An arginine sits on a helix of this target, a VOC family protein from Alphaproteobacteria, offering both a charged tip and a long aliphatic stem. Near it lie a glutamate on a strand and a second, alanine-rich helix. The binder was a 114-residue nanobody, and everything said here about its structures and binding was computed, not measured.

Target sequence, possibly one domain of the protein: MTAGLGRLILYTHRLEATAAFYSRYFGYEVHRQDGDRIVELRPPASGAVLMLHPAAKGQRQGQSLVKLVFDVKDVEAFCAAAKADGLTFGPIHKAEGYLFANAKDPSGNSISVSSRAFAQGSEKAG

Starting nanobody: QVQLVESGGGLVQAEGSLRLSCLVSGDTSSIGVAGWYRQAPGKQREFVARIGMDGTTYYADSVRGRFTISKDNSKKTLYLQMGSLQPEDTAVYYCRLYSPKSYWGQGTQVTVSS

The predicted pose of the binder on its target:
């Protein structure tokens, strides 16, 4: 048995806004437990759990070189629907056989929506 | 304020079909990420289907291949086409919008007789 990447901890000063963001745009289930300062965002299908943890007083938002990439089949449709709902992605970038676009969550974390996972040659181009 | 009203439930024989509708009204520009859940008597509410921002669909294993979720943003209506219904599909079916807070309908009863 090998260990998989099960959880990512996002330290945030904007816990409620960040939870609402992932639920609204990506369908994450918000789970809270009494006495626990962590909010778990469970993925709607597969993927790692996102754990929102209150940031320490001195921790700054948006300092990570890490980007959260969400697999979507239709990047253009996703970005258009998100814009109508209040989230504007940057320009749609065309790569070899797939599209992607970038945005930030309310905590300043970098995110992308990408169709790379659904590209026909993705595993061969690897 | 957003309200969700399910319709289309009822009594159907096994192997039959039903189409559920969920009308979304109130202060919303689009349906966004939305889904269907169900709760059988004495059971926990369980996930049935979800449709994402880009229209991509997701299904519980128990309904994959038999149910189809769709949405019509111009009519602000979410649908669940249910085919090959079995007695174990008997439940109250709820529609849901995910954000900025979860909105739930009051539910529609589906009863599948053998």
């Amino acid at each position: 048995m090998t260990a998989g990447l099960g959880r990512l901890i996002l330290y945030t000063h904007r816990l409620e806004a960040t939870a609402a963001f992932y639920s609204r745009y990506f369908g994450y289930e918000v789970h809270r437990q009494d006495g626990d300062r962590i909010v778990e965002l469970r993925p709607p299908a597969s993927g790692a759990v996102l754990m929102l943890h209150p940031a320490a007083k001195g921790q700054r938002q948006g300092q990570s070189l890490v980007k959260l990439v969400f697999d979507v089949k239709d990047v253009e449709a996703f970005c258009a629907a998100a814009k109508a709902d209040g989230l504007t992605f940057g320009p749609i970038h065309k790569a070899e056989g797939y599209l992607f676009a970038n945005a930030k969550d309310p905590s300043g974390n970098s995110i992308s929506v990408s169709s790379r996972a659904f590209a026909q040659g993705s595993e061969k181009a690897g | 304020q957003v309200q969700l009203v399910e319709s289309g439930g009822g009594l159907v024989q096994a192997e039959g079909s039903l189409r559920l509708s969920c009308l979304v009204s109130g202060d919303t520009s689009s349906i966004g990420v939305a889904g269907w859940y169900r709760q059988a008597p004495g059971k926990q509410r369980e996930f049935v289907a979800r449709i994402g921002m880009d229209g991509t669909t997701y299904y519980a294993d128990s309904v994959r291949g038999r149910f189809t979720i769709s949405k019509d943003n111009s009519k602000k209506t979410l649908y669940l086409q249910m085919g090959s219904l079995q007695p174990e599909d008997t439940a109250v079916y709820y529609c849901r919008l995910y954000s900025p807070k979860s909105y739930w309908g009051q539910g529609t009863q589906v009863t599948v007789s053998s």

Numbering runs sequentially along each chain and follows no antibody scheme. At the start, the binder's CDR3 lay against target A20, S23 and R24, while its R50, R96 and Y37 met target E29. Its M53 and D54 rested on the helix carrying target F78. Each step made replacements in the binder and was compared with the working design, the best one so far.

The first step applied V33T in CDR1, and contact with the target was predicted to weaken greatly. V33 had packed against target Y25 and G27, and the variant could not be placed with confidence. Threonine has valine's shape but swaps a methyl for a hydroxyl, which may have lacked a partner in this setting. V33 stayed.

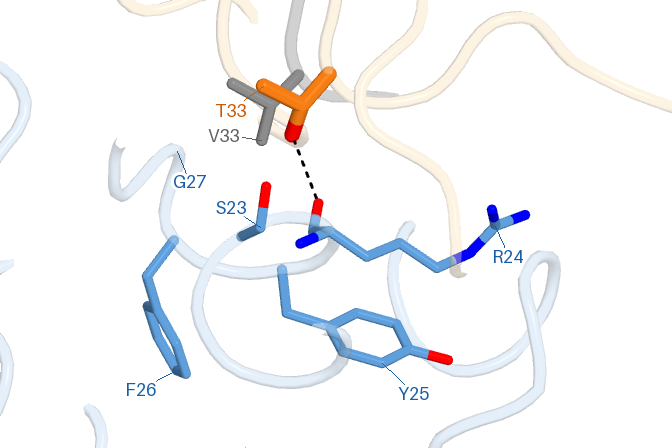
V33T beside target R24, Y25 and G27, with the old side chain gray, the new one orange and target residues blue. Throughout, dashed lines are the polar contacts of just the one model drawn; the discussion ignores those that don't recur across predictions.

For R50T in CDR2, predicted affinity showed a steep decline from the working design. R50 had formed a salt bridge with target E29, packed on target P44 and hydrogen-bonded to its backbone. No reliable pose emerged, probably because a short, neutral threonine offers neither the reach nor the charge. R50 was retained.

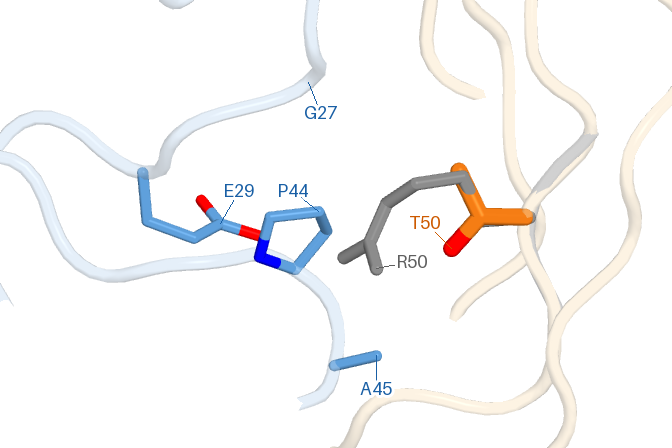
R50T laid onto the earlier design's pose, near target E29 and P44.

The variant combining S30F, D54E and S99Y seemingly had a much lower predicted affinity. S30 had only grazed target R24 and D85. D54 had bonded to the backbone of target K73 and D74 and packed on D74, A77 and F78, while S99 had bonded to target A20 and R24. All the new side chains were larger, so crowding was plausible, but without a trustworthy pose none could be singled out. The set was dropped.

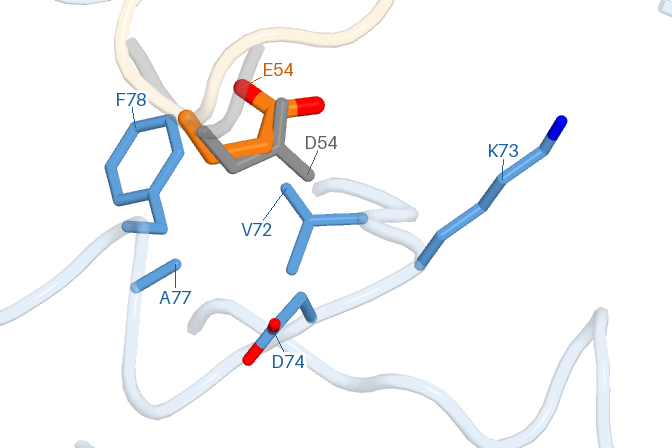
D54E among target K73, D74, A77 and F78.

When S29P, Y58D and S99G were applied together, binding was expected to strengthen. P29 traded serine's hydrogen bond to the backbone of target A84 for packing on A84 and D85. D58 brushed target P44 and A45, where tyrosine had made no steady contact. G99 gave up serine's contacts with target A20 and R24 and bonded through its backbone to S23, while the backbone of binder Y98 now bonded to R24. Glycine may have let CDR3 settle against the helix, though the credit could not be divided. This became the working design.

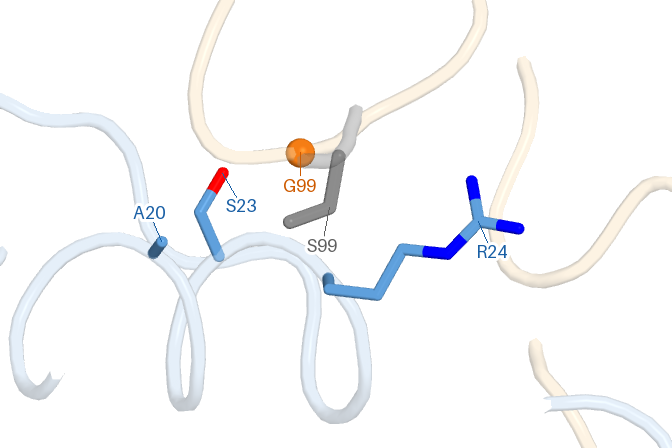
S99G beside target A20, S23 and R24.

With G99N, predicted affinity declined from the new working design. The backbone bond from G99 to target S23 disappeared, as did that from binder Y98 to target R24, and asparagine made only glancing contact with R24. A side chain here appeared to disturb the backbone's fit, so glycine stayed.

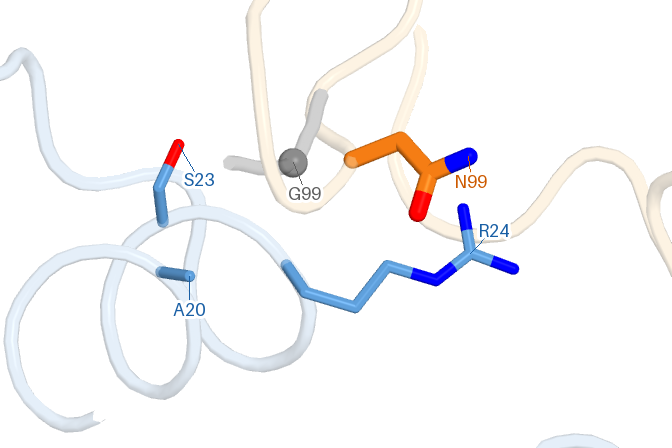
G99N beside target A20, S23 and R24.

The G99L variant's modelled affinity was lower than the working design's. Leucine packed on target R24, but the backbone bond to S23 was again missing. Nonpolar contact with the arginine apparently did not repay that loss, and the replacement was discarded.

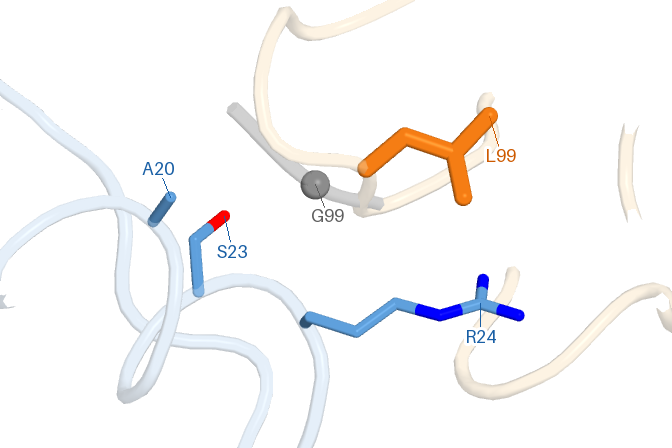
G99L near target A20, S23 and R24.

Applying D58I and G99Q was predicted to weaken the interaction. I58 packed on target P44, which aspartate had barely reached, and Q99 hydrogen-bonded to target R24. However, the backbone bonds from binder position 99 to S23 and from binder Y98 to R24 were lost. This resembled G99N, although the effect of D58I was not isolated. Neither was kept.

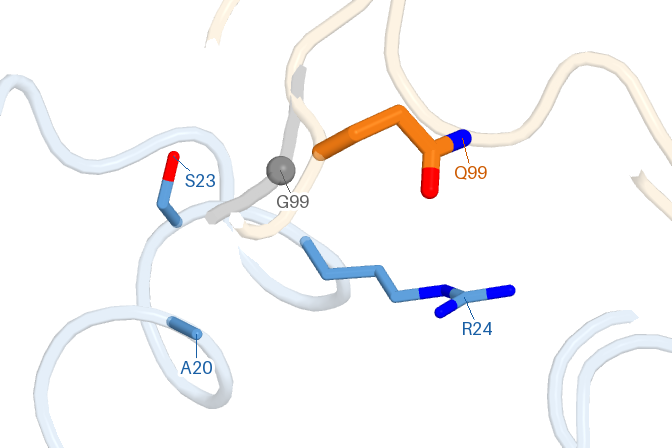
G99Q with target A20, S23 and R24.

For M53W with D54W, the affinity prediction fell far below the working design's. M53 had fitted against target Y25, F78, A81 and A82, with D54 alongside on A77 and F78. The variant had no dependable pose. Adjacent rigid indole rings were probably too bulky for a surface that had accommodated a flexible methionine and a small aspartate, and both original residues stayed.

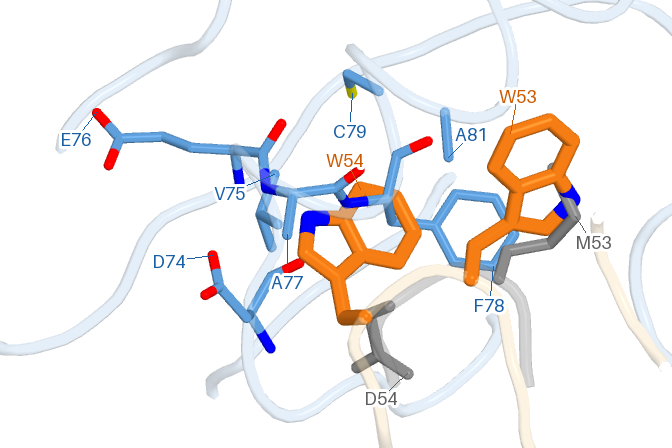
M53W and D54W laid onto the earlier design's pose, near target D74, A77, F78 and A81.

The Y98E variant appeared, by prediction, to bind much more weakly. Y98 had packed on target G27 and bonded through its backbone to R24, and the model could not settle on a pose without it. Glutamate removed the ring and would have brought negative charge near target E29, either of which could have hurt. Y98 was retained.

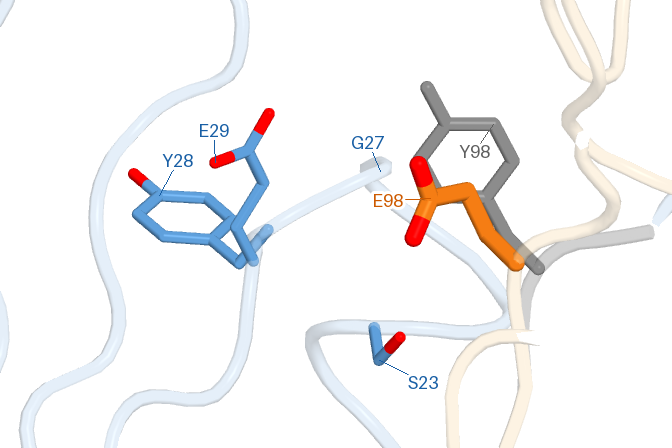
Y98E near target S23, G27 and E29.

When K101G was applied in CDR3, the interaction was expected to strengthen. Neither lysine nor glycine touched the target steadily, so the contacts did not explain the result. Greater loop flexibility or the removal of a positive charge may have helped. G101 entered the working design.

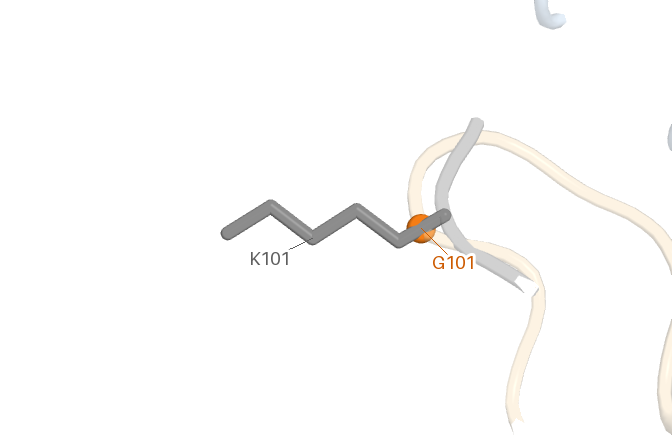
K101G, with no target residue close enough to be drawn.

For S30T in CDR1, computed affinity improved on the working design. By this stage S30 was hydrogen-bonding to target D85 and, through its backbone, to target R24. Threonine preserved those bonds and added packing on A84 and D85. Its extra methyl probably filled a little space while the hydroxyl kept its partner. T30 was carried forward.

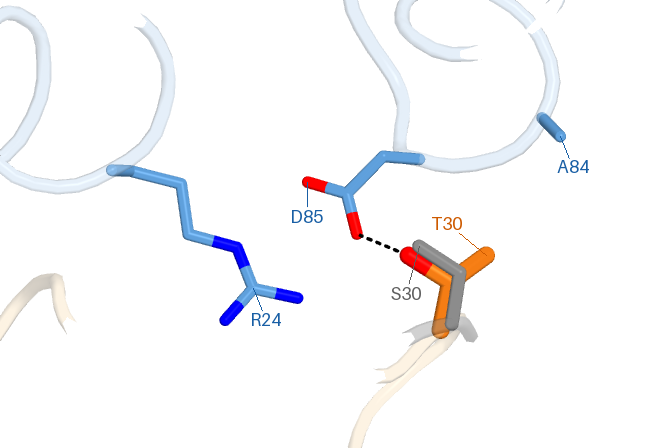
S30T between target R24, A84 and D85.

The G32L variant's predicted affinity seemed about the same as the working design's. Leucine packed on target R24 and D85, where glycine had only skimmed R24, and binder D54 regained contacts with target K73 and D74 that had lapsed since the start. In exchange, binder T28 and T30 lost their bonds to R24, and P29 lost its packing on D85. The gains and losses apparently cancelled, and G32 stayed.

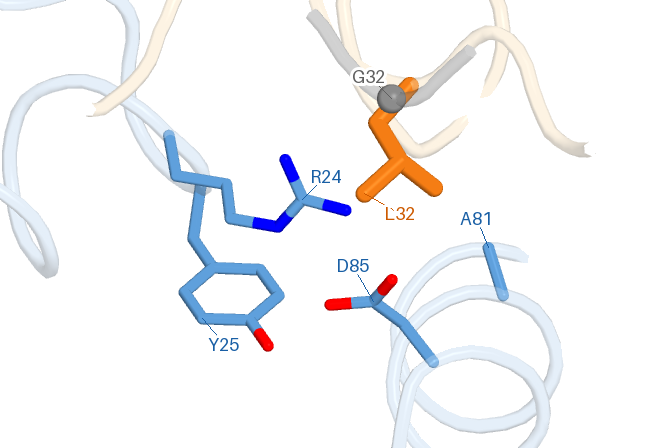
G32L near target R24, Y25 and D85.

With G99R applied, binding was predicted to weaken sharply. The new arginine packed on target R24, bringing like charges together, and the backbone bond to S23 was lost. In CDR1, T28 and T30 lost their bonds to R24, and T30 its packing on D85. Repulsion on top of bulk could explain why this fared worse than the neutral replacements. It was not adopted.

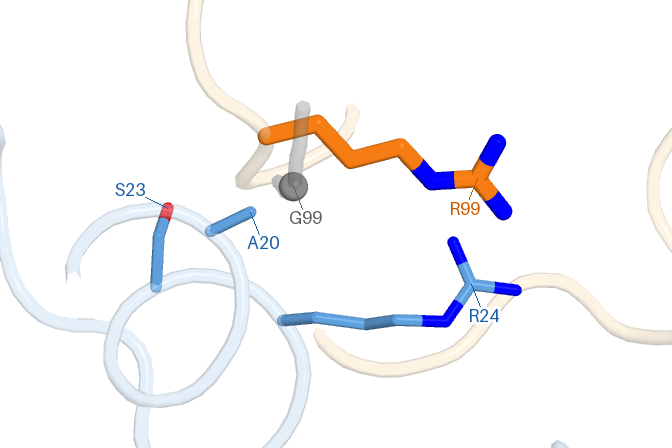
G99R beside target A20, S23 and R24.

For T28I with V33T, the affinity prediction rose above the working design's. I28 packed on target R24 in place of threonine's hydrogen bond. T33 exchanged valine's packing on target Y25 and G27 for a bond to the backbone of R24, and binder M53 gained packing on R24. V33T alone had fared badly in the starting design, so I28 or the intervening changes may have given the hydroxyl a better setting. Neither replacement was tested separately here, and both were kept.

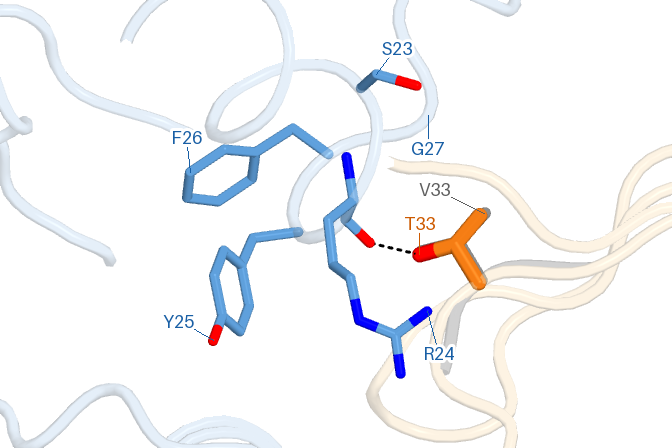
V33T beside target R24, Y25 and G27.

The T30N variant seemingly had lower affinity in the model. Asparagine kept the backbone bond to target R24 but lost threonine's bond to D85 and its packing on A84 and D85. Polarity alone was evidently not enough, and the short reach of a hydroxyl probably suited the gap better. T30 stayed.

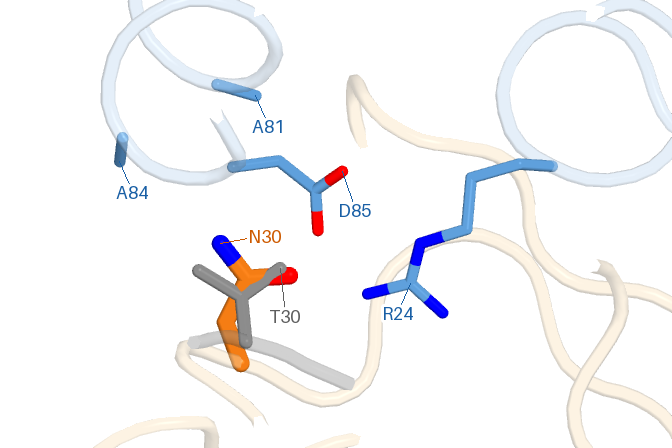
T30N near target R24, A84 and D85.

When Y98T was applied, contact was expected to weaken greatly. Y98 had packed on target G27 and E29, hydrogen-bonded to E29 and held R24 through its backbone, whereas threonine only bonded to the backbone of S23. Binder R50 also lost its salt bridge to E29, T33 its bond to R24, and T30 its packing on D85. The tyrosine ring thus seemed to brace much of the interface, and it was retained.

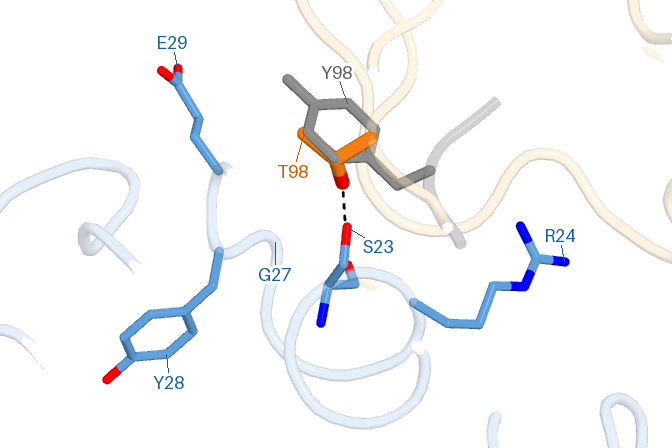
Y98T near target S23, R24, G27 and E29.

The best design overall was the one reached with T28I and V33T, which also carried S29P, S30T, Y58D, S99G and K101G. It had a confidently modelled interface and was predicted to bind far better than the start.

Final nanobody: QVQLVESGGGLVQAEGSLRLSCLVSGDIPTIGTAGWYRQAPGKQREFVARIGMDGTTDYADSVRGRFTISKDNSKKTLYLQMGSLQPEDTAVYYCRLYGPGSYWGQGTQVTVSS

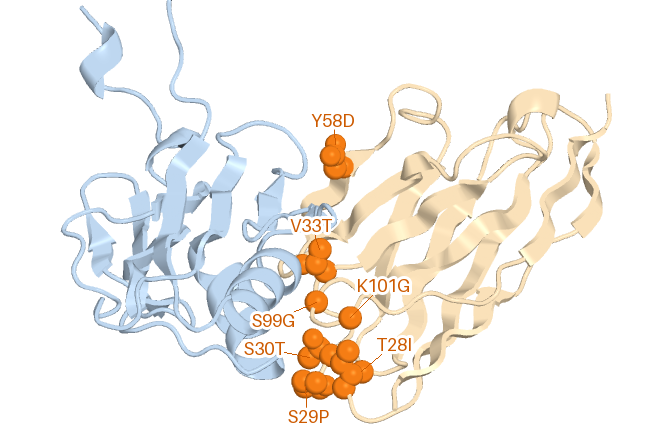
The whole final complex, with the target pale blue, the binder pale orange and side chains that differ from the start as orange spheres.

The predictions favored a binder that surrounded target R24 with backbone hydrogen bonds, from binder T30, I31 and Y98, and with nonpolar packing, from I28 and M53. Target E29 was best met by the positive charges of binder R50 and R96 and the hydroxyls of Y37 and Y98. On the target's second helix, the favored side chains were modest in size: a flexible methionine at binder position 53, aspartate at 54, proline at 29, and threonine at 30 to both bond and pack with D85. Glycine was preferred at 99, where the backbone approached target S23, and at 101, for reasons the contacts left open. Threonine at 33 was favored only in the later design, together with I28.

The predictions argued against enlarging binder position 99, above all with a positive charge beside target R24. They also disfavored trading R50 for threonine, Y98 for a small or acidic residue, or T30 for asparagine, and placing tryptophans at 53 and 54 together. Added contacts brought no predicted gain when they came at the cost of backbone bonds to target S23 and R24.